Nanobody substitutions against a C_GCAxxG_C_C family protein

The target is a C_GCAxxG_C_C family protein, or possibly one domain of it, and the binder is a 114-residue nanobody (VHH).

Target sequence: MSDTTSKRVEEALNKHAKGYNCAQSVSCAFCDKTGIEEETMFRFTEGMGLGMGGMEGTCGAISAAAVLSGLKNSSARLDKPDSKRSSHEASKKCLSEFKEQNKSVICKDLKGIETGTVLRSCNDCIADAVRIIDHELFGEE

Starting binder sequence: QVQLVETGGGLVQPGGSLRLSCTASGFSIGGKDLTWYRQAPGKQRELVAVIIDNDAYINYTDSVRGRFTISRDNTKNMVYLQMNSLKPEDTAVYYCNVDASRSWGQGTQVTVSS

Predicted structure:
């Protein structure tokens, strides 16, 4: 893991310790790569935490990859959209790696709410997501 | 060095109350997933209570819902389990866990005897 990636993991975990949710923690740690102001990113991703509010949805930490994939890959051609395949592929690659590593991308599965078996803590999900995103979207080792 | 020490267990009559404490040392519990588990003789360890996402989600296994309360004090670096209306089936060794660590404390024995 590169020195840059280690620092970004630490930054995301510090945000989580301050009270950011998992989606906010990961997304806001990449604000320097997106040009989005942190307040804007914070508000934009808030509803993605806790498996999109109720634990039934995708883990907020790795859902940040979908947001960041669009921010990185979209051409933003509103009159002739032409970049969704590129954004979908980047997002899918991140989620697939997360799922292979952690056995699920679903919040309640990761936290073992119904099974009684925790697959991954929120902080571990955050760290995993940052590593995957840094590597897959931004070329970090 | 990461350490968790559970205290507060004991022998209690049905209907009684106990407050379990878990002291964390070597790290801060702020921002971390906090859980209590229990293990009765001959059974697998089961989840009892959980705090996730900086207290945004708190949940309990059905058999303790309404009777047990998980909480934390980040200033003291402690996790608590308030157990009320105790029943014989609550008899178990209770363990706290932080961020799904593979390191476990010795636990604290709770015995509810009629």
């Amino acid at each position: 893991m590169s020195d840059t990636t280690s620092k970004r993991v630490e930054e995301a975990l510090n945000k989580h310790a301050k009270g950011y949710n998992c989606a906010q923690s990961v997304s806001c740690a990449f604000c320097d790569k997106t040009g989005i102001e942190e307040e804007t990113m914070f508000r934009f991703t808030e509803g993605m935490g806790l498996g999109m509010g109720g634990m039934e949805g995708t883990c907020g930490a790795i859902s940040a990859a979908a947001v960041l994939s669009g921010l990185k890959n979209s051409s933003a051609r509103l009159d002739k959209p032409d970049s969704k395949r590129s954004s979908h592929e980047a997002s899918k690659k991140c989620l697939s790696e997360f799922k292979e590593q952690n056995k699920s991308v679903i919040c309640k599965d990761l936290k073992g709410i119904e099974t009684g078996t925790v697959l991954r803590s929120c902080n571990d999900c955050i760290a995993d997501a940052v590593r995957i995103i840094d590597h897959e979207l931004f070329g970090e080792e | 060095q990461v350490q968790l020490v559970e205290t507060g267990g004991g022998l209690v009559q049905p209907g009684g109350s106990l407050r379990l404490s878990c002291t964390a040392s070597g790290f801060s519990i702020g921002g971390k997933d906090l859980t209590w588990y229990r293990q009765a003789p001959g059974k697998q360890r089961e989840l009892v209570a959980v705090i996730i996402d900086n207290d945004a989600y708190i949940n309990y296994t059905d058999s303790v819902r309404g009777r047990f309360t998980i909480s934390r004090d980040n200033t003291k670096n402690m996790v608590y389990l308030q157990m009320n209306s105790l029943k014989p089936e609550d008899t178990a060794v209770y363990y706290c866990n932080v961020d799904a660590s593979r390191s476990w404390g010795q636990g604290t024995q709770v015995t509810v005897s009629s």

The site combines helical target residues, including His16, Ala17, Lys111, Cys122 and Asn123, with loop residues such as Leu50, Met55, Ile113, Val118 and Ser121. The starting nanobody meets it through Gly31 and Asp33 in CDR1, Ile52, Asn54 and Tyr57 in CDR2, and Asp99 and Ala100 in CDR3. Numbering is sequential along each chain and follows no antibody scheme.

All structures and binding outcomes here are computed predictions, with no affinity measurements behind them. Each mutant is made from, and compared with, the parent sequence, meaning the best design up to that point. Substitutions are always in the binder.

1. The tyrosine 57 to alanine mutant probably binds about as strongly as the parent sequence. In CDR2, the tyrosine ring lies against a hydrophobic patch formed by the target's Leu50, Met55 and Ile113, while alanine reaches only Leu50. Binder Ile52 picks up Leu50 and Met55, and binder Asn54 gains a hydrogen bond to the backbone of target Tyr20, which may compensate. Tyr57 is retained.

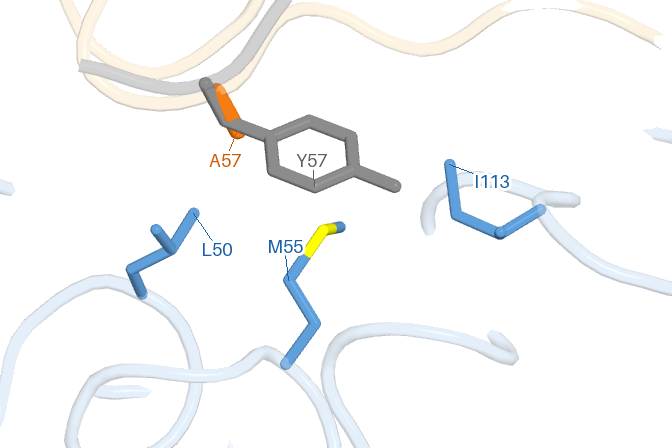
Tyrosine 57 to alanine beside target Leu50, Met55 and Ile113, with the old side chain gray, the new one orange and target residues blue. Dashes in these pictures mark polar contacts in a single prediction; the text follows the consensus of the predictions, so the two can differ.

2. For this binder, asparagine 54 to aspartate together with alanine 100 to serine is predicted to hinder binding severely. In the parent, Asn54 hydrogen-bonds to the backbone of target His16, and Ala100 rests against target Val118. The mutant cannot be placed reliably on the target. Losing an amide donor or putting a hydroxyl beside valine could each be costly, but their effects cannot be separated. Neither is kept.

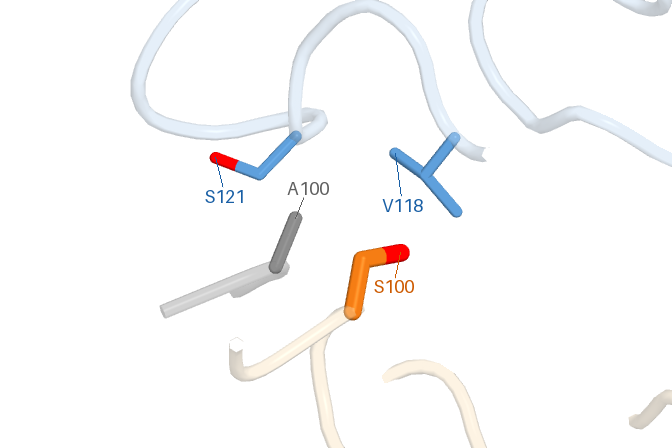
Alanine 100 to serine, with target Val118 and Ser121.

3. Lysine 32 to leucine seems to diminish predicted affinity. Either side chain at this CDR1 position only grazes target Asn123, so the effect appears to be indirect. Binder Gly31 loses its backbone hydrogen bond to Asn123. Binder Asp33 gains a salt bridge to target Lys111 but gives up its contact with target Ser121 and its hydrogen bond to the backbone of target Cys122. The exchange looks unfavorable, and Lys32 stays.

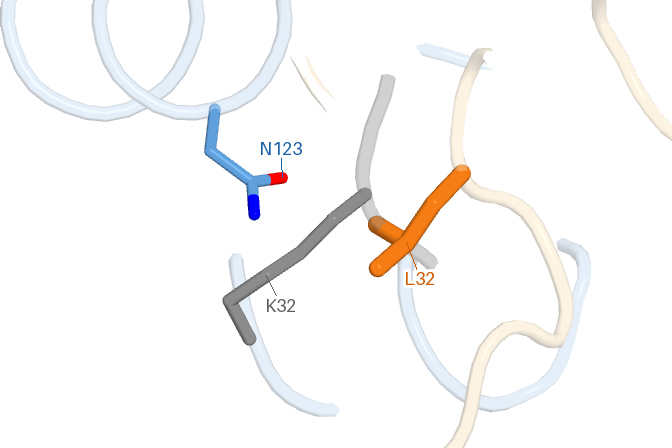
Lysine 32 to leucine, with target Asn123.

4. Lysine 32 to glycine may render the binder more potent at binding the target than the parent sequence, according to the prediction. Position 32 still hardly meets target Asn123, and binder Gly31 again loses its hydrogen bond there. In CDR2, however, Asp53 gains hydrogen bonds to target His16 and the backbone of target Cys22, and Asn54 settles against target Gly19. Glycine's small size and backbone freedom may let the neighboring loops seat better. This mutant becomes the parent sequence.

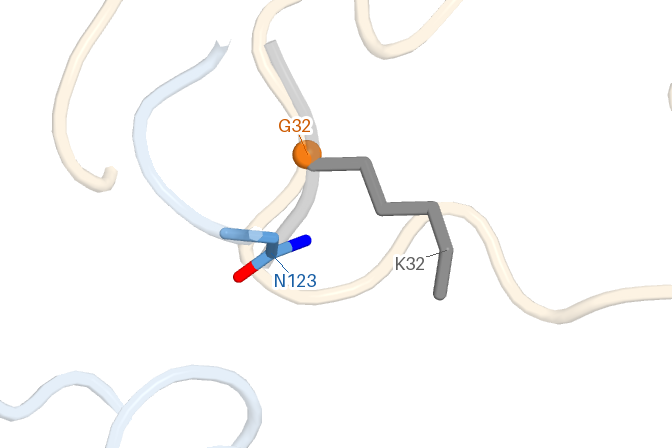
Lysine 32 to glycine, with target Asn123.

5. The asparagine 59 to leucine mutant's affinity is estimated to be lower than that of the parent sequence. Asn59, in CDR2, has no consistent contact with the target, whereas leucine packs against target Ile113. That pairing of hydrophobic side chains looks reasonable, and the contacts do not explain the decline. Asn59 is retained.

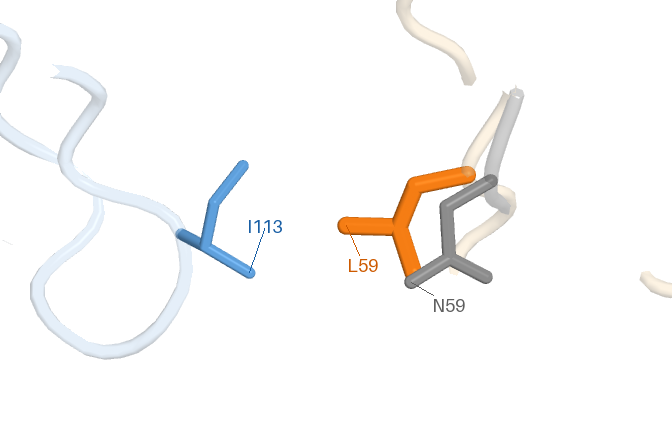
Asparagine 59 to leucine, with target Ile113.

6. The mutant carrying glycine 30 to histidine and aspartate 99 to asparagine probably binds much less strongly. Like glycine, His30 only brushes target Ala17 and Asn123. In CDR3, Asp99 lies against target Ser121 and Asn123 and hydrogen-bonds to the latter, while Asn99 keeps only the Ser121 contact. Binder Asp53 also loses its bond to the backbone of target Cys22. The missing hydrogen bonds are a plausible cause, although the cost cannot be assigned to either substitution. The parent is unchanged.

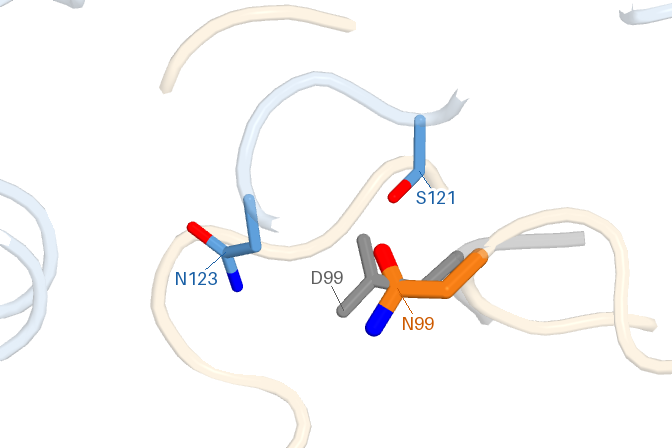
Aspartate 99 to asparagine, with target Ser121 and Asn123.

7. Tyrosine 57 to serine combined with aspartate 99 to tyrosine is expected to hinder binding greatly. No dependable model of the complex emerges. Serine offers little to the target's Leu50, Met55 and Ile113, and tyrosine puts a bulky ring where a short carboxylate bonds to target Asn123. The tolerance of Ala57 in mutant 1 casts more suspicion on position 99, without settling the matter. Both are discarded.

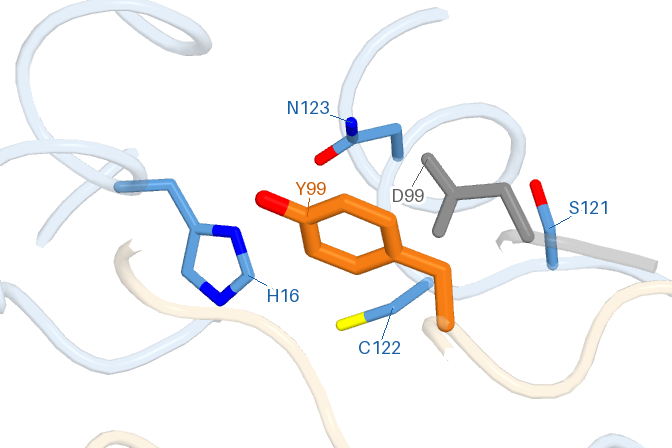
Aspartate 99 to tyrosine, with target His16, Ser121, Cys122 and Asn123.

8. Glycine 30 to proline with tyrosine 57 to phenylalanine seems to enhance predicted affinity. Pro30 packs against target Ala17, which glycine scarcely reaches, and may also stiffen CDR1. Phe57 keeps the contacts with target Leu50, Met55 and Ile113 while shedding a hydroxyl that this nonpolar patch may not need. The gain comes even though binder Asp53 loses its bond to the target Cys22 backbone, and binder Asn54 loses its contact with target Gly19 and a bond to the target Tyr20 backbone. Neither substitution is tested alone, and both enter the parent sequence.

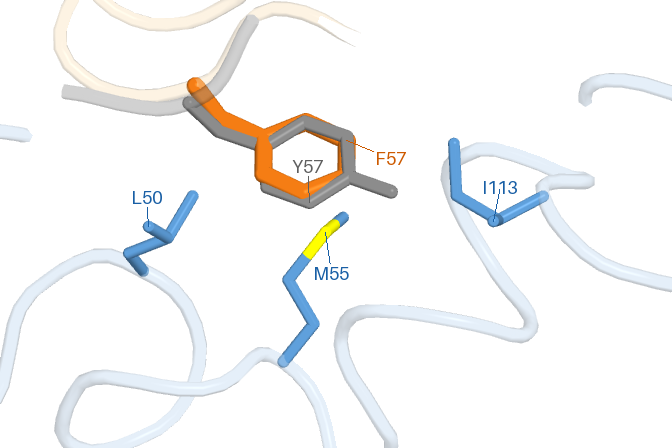
Tyrosine 57 to phenylalanine, with target Leu50, Met55 and Ile113.

9. Asparagine 59 to leucine, now on the new parent, may render the binder far less potent at binding the target in the model. Asn59 only skims target Ile113, and leucine again packs against it. This time binder Phe57 loses Ile113, while binder Ile52 gains target Met55. Leucine may be competing with the ring, though no such loss accompanies the decline in mutant 5, so this is at most a partial explanation. Asn59 stays.

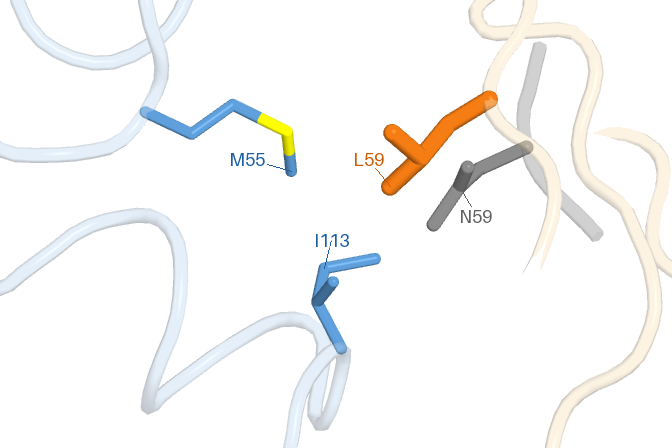
Asparagine 59 to leucine, with target Met55 and Ile113.

10. With phenylalanine 57 to alanine and asparagine 59 to leucine, affinity is estimated to be far lower than that of the parent sequence. Ala57 retains only target Leu50, and Leu59 takes over target Met55 and Ile113. Binder Ile52 also gains Met55, Asn54 meets target Gly19 and Asp33 forms a salt bridge with target Lys111, but Pro30 leaves target Ala17. Making room by removing the ring evidently does not rescue Leu59, despite the added contacts. Neither substitution is carried forward.

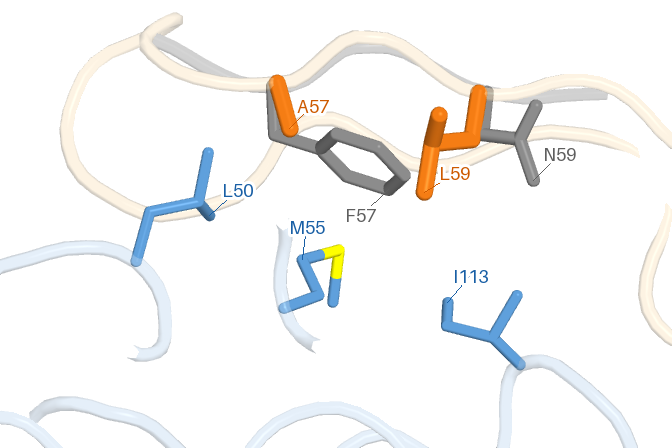
Phenylalanine 57 to alanine and asparagine 59 to leucine, with target Leu50, Met55 and Ile113.

11. The aspartate 99 to glutamine mutant probably binds much less strongly. The parent's aspartate fits against target Ser121 and hydrogen-bonds to target Asn123, whereas the mutant has no trustworthy bound arrangement. Glutamine is both longer and uncharged, and either difference could spoil this close polar fit. The parent keeps Asp99.

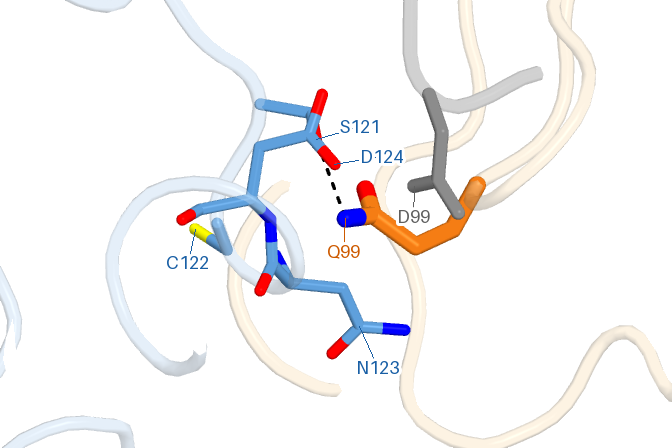
Aspartate 99 to glutamine, with target Ser121, Cys122, Asn123 and Asp124.

12. For this binder, aspartate 99 to asparagine alone is predicted to hinder binding. As in mutant 6, asparagine stays against target Ser121 but loses both the packing and the hydrogen bond with target Asn123. The two side chains are nearly the same size, which suggests that the carboxylate itself matters, perhaps as a better hydrogen-bond acceptor. The penalty is smaller than with glutamine, so length probably matters too. Asp99 remains.

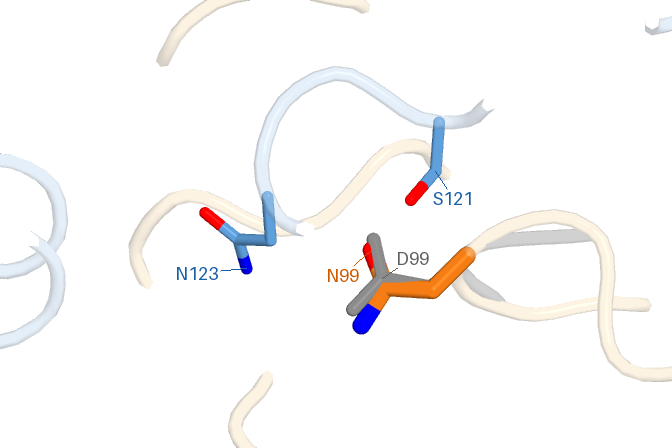
Aspartate 99 to asparagine, with target Ser121 and Asn123.

13. Glycine 32 to serine plus aspartate 99 to glutamate seems to diminish predicted affinity sharply. The model finds no convincing placement for this mutant. Glutamate keeps the charge but adds a methylene, which could misalign it with target Ser121 and Asn123. Serine may restrict CDR1 at a position that has little direct contact with the target. Either or both could be responsible, and the parent is unchanged.

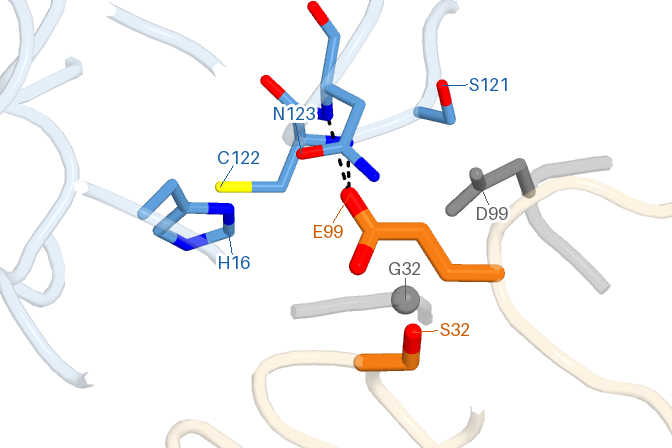
Aspartate 99 to glutamate and glycine 32 to serine, with target His16, Ser121, Cys122 and Asn123.

14. Aspartate 33 to isoleucine may render the binder far less potent at binding the target, as modelled. Asp33 sits against target Ser121 and Cys122 and hydrogen-bonds to the Cys122 backbone. Isoleucine cannot make that bond and lies against target Lys111 instead, and the nanobody shifts. Its framework Tyr37 now meets target Gly116 and bonds to the target Gly112 backbone, and its Leu47 reaches target Ile113. Meanwhile binder Pro30, Gly31 and Ile52 lose target Ala17, His16 and Lys111, respectively. Asp33 appears to anchor the original orientation and is retained.

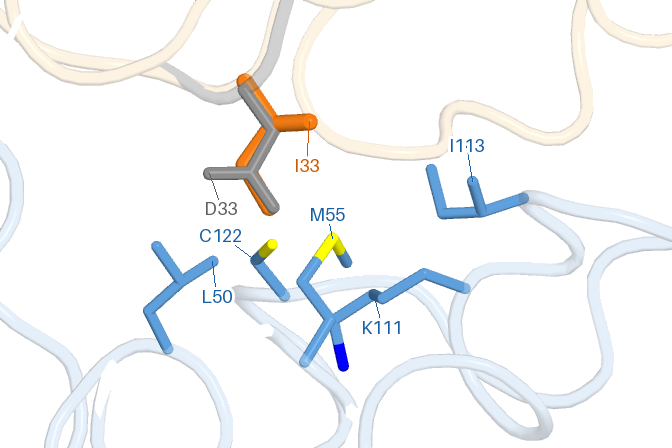
Aspartate 33 to isoleucine, with the parent binder laid onto the mutant's pose and target Leu50, Met55, Lys111, Ile113 and Cys122 drawn.

15. With aspartate 33 to glutamate and aspartate 99 to glutamate, affinity is estimated to be far lower than that of the parent sequence. The two aspartates bond to the backbone of target Cys122 and to target Asn123, respectively, while the mutant yields no reliable complex. Both charges are preserved, so reach and geometry probably matter at one or both positions. Neither substitution is kept.

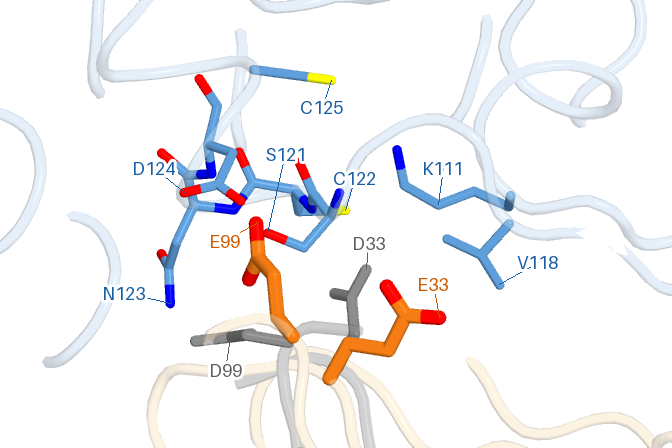
Aspartate 99 to glutamate and aspartate 33 to glutamate, with the mutant laid onto the parent's pose and target Lys111, Val118 and Ser121 through Cys125 drawn.

16. The mutant with asparagine 54 to tryptophan and aspartate 99 to asparagine probably binds much less strongly. Its position on the target is too uncertain to read contacts from. Asn99 alone, in mutant 12, still docks and costs less, so tryptophan likely adds to the damage. Its large ring may not fit where Asn54 hydrogen-bonds to the backbone of target His16. The parent stands.

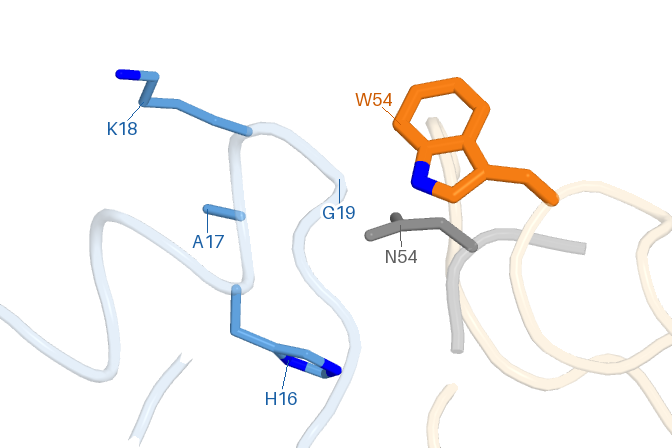
Asparagine 54 to tryptophan, with target His16, Ala17, Lys18 and Gly19.

The best design overall is mutant 8, which carries glycine 30 to proline, lysine 32 to glycine and tyrosine 57 to phenylalanine. It is predicted to bind far better than the starting nanobody, with moderate confidence in the modelled interface.

Final binder sequence: QVQLVETGGGLVQPGGSLRLSCTASGFSIPGGDLTWYRQAPGKQRELVAVIIDNDAFINYTDSVRGRFTISRDNTKNMVYLQMNSLKPEDTAVYYCNVDASRSWGQGTQVTVSS

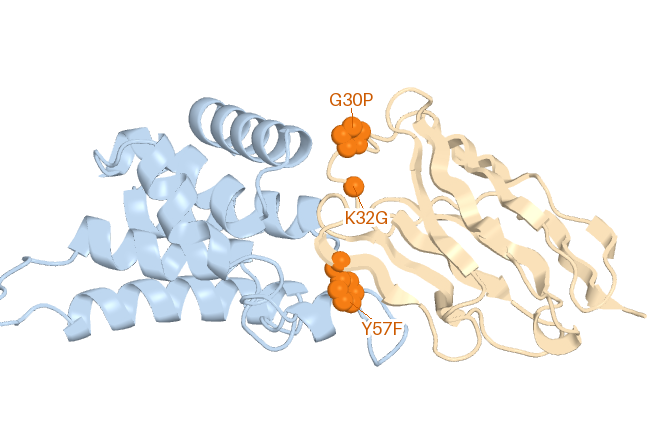
The whole final complex, with the target pale blue, the binder pale orange and the side chains that differ from the start as orange spheres.

Against this target, the predictions favor short acidic side chains facing the Ser121 to Asn123 stretch. Binder Asp33 bonds to the backbone of target Cys122, and binder Asp99 to target Asn123. Around target His16, the favored design offers hydrogen bonds from the Gly31 backbone and from Asp53 and Asn54, with glycine preferred to lysine or leucine at binder position 32.

Nonpolar contacts complete the interface: binder Phe57 on target Leu50, Met55 and Ile113, Pro30 on target Ala17, Ile52 against target Lys111, and Ala100 on target Val118. Pro30 and Phe57 are supported only as a pair, and the starting design tolerates alanine at 57.

The predictions argue against neutralizing or lengthening binder Asp99, placing isoleucine at 33 or leucine at 59, and, less directly, putting a bulky ring at 54. They favor preserving the close polar fit over adding hydrophobic contacts at the target's Ile113.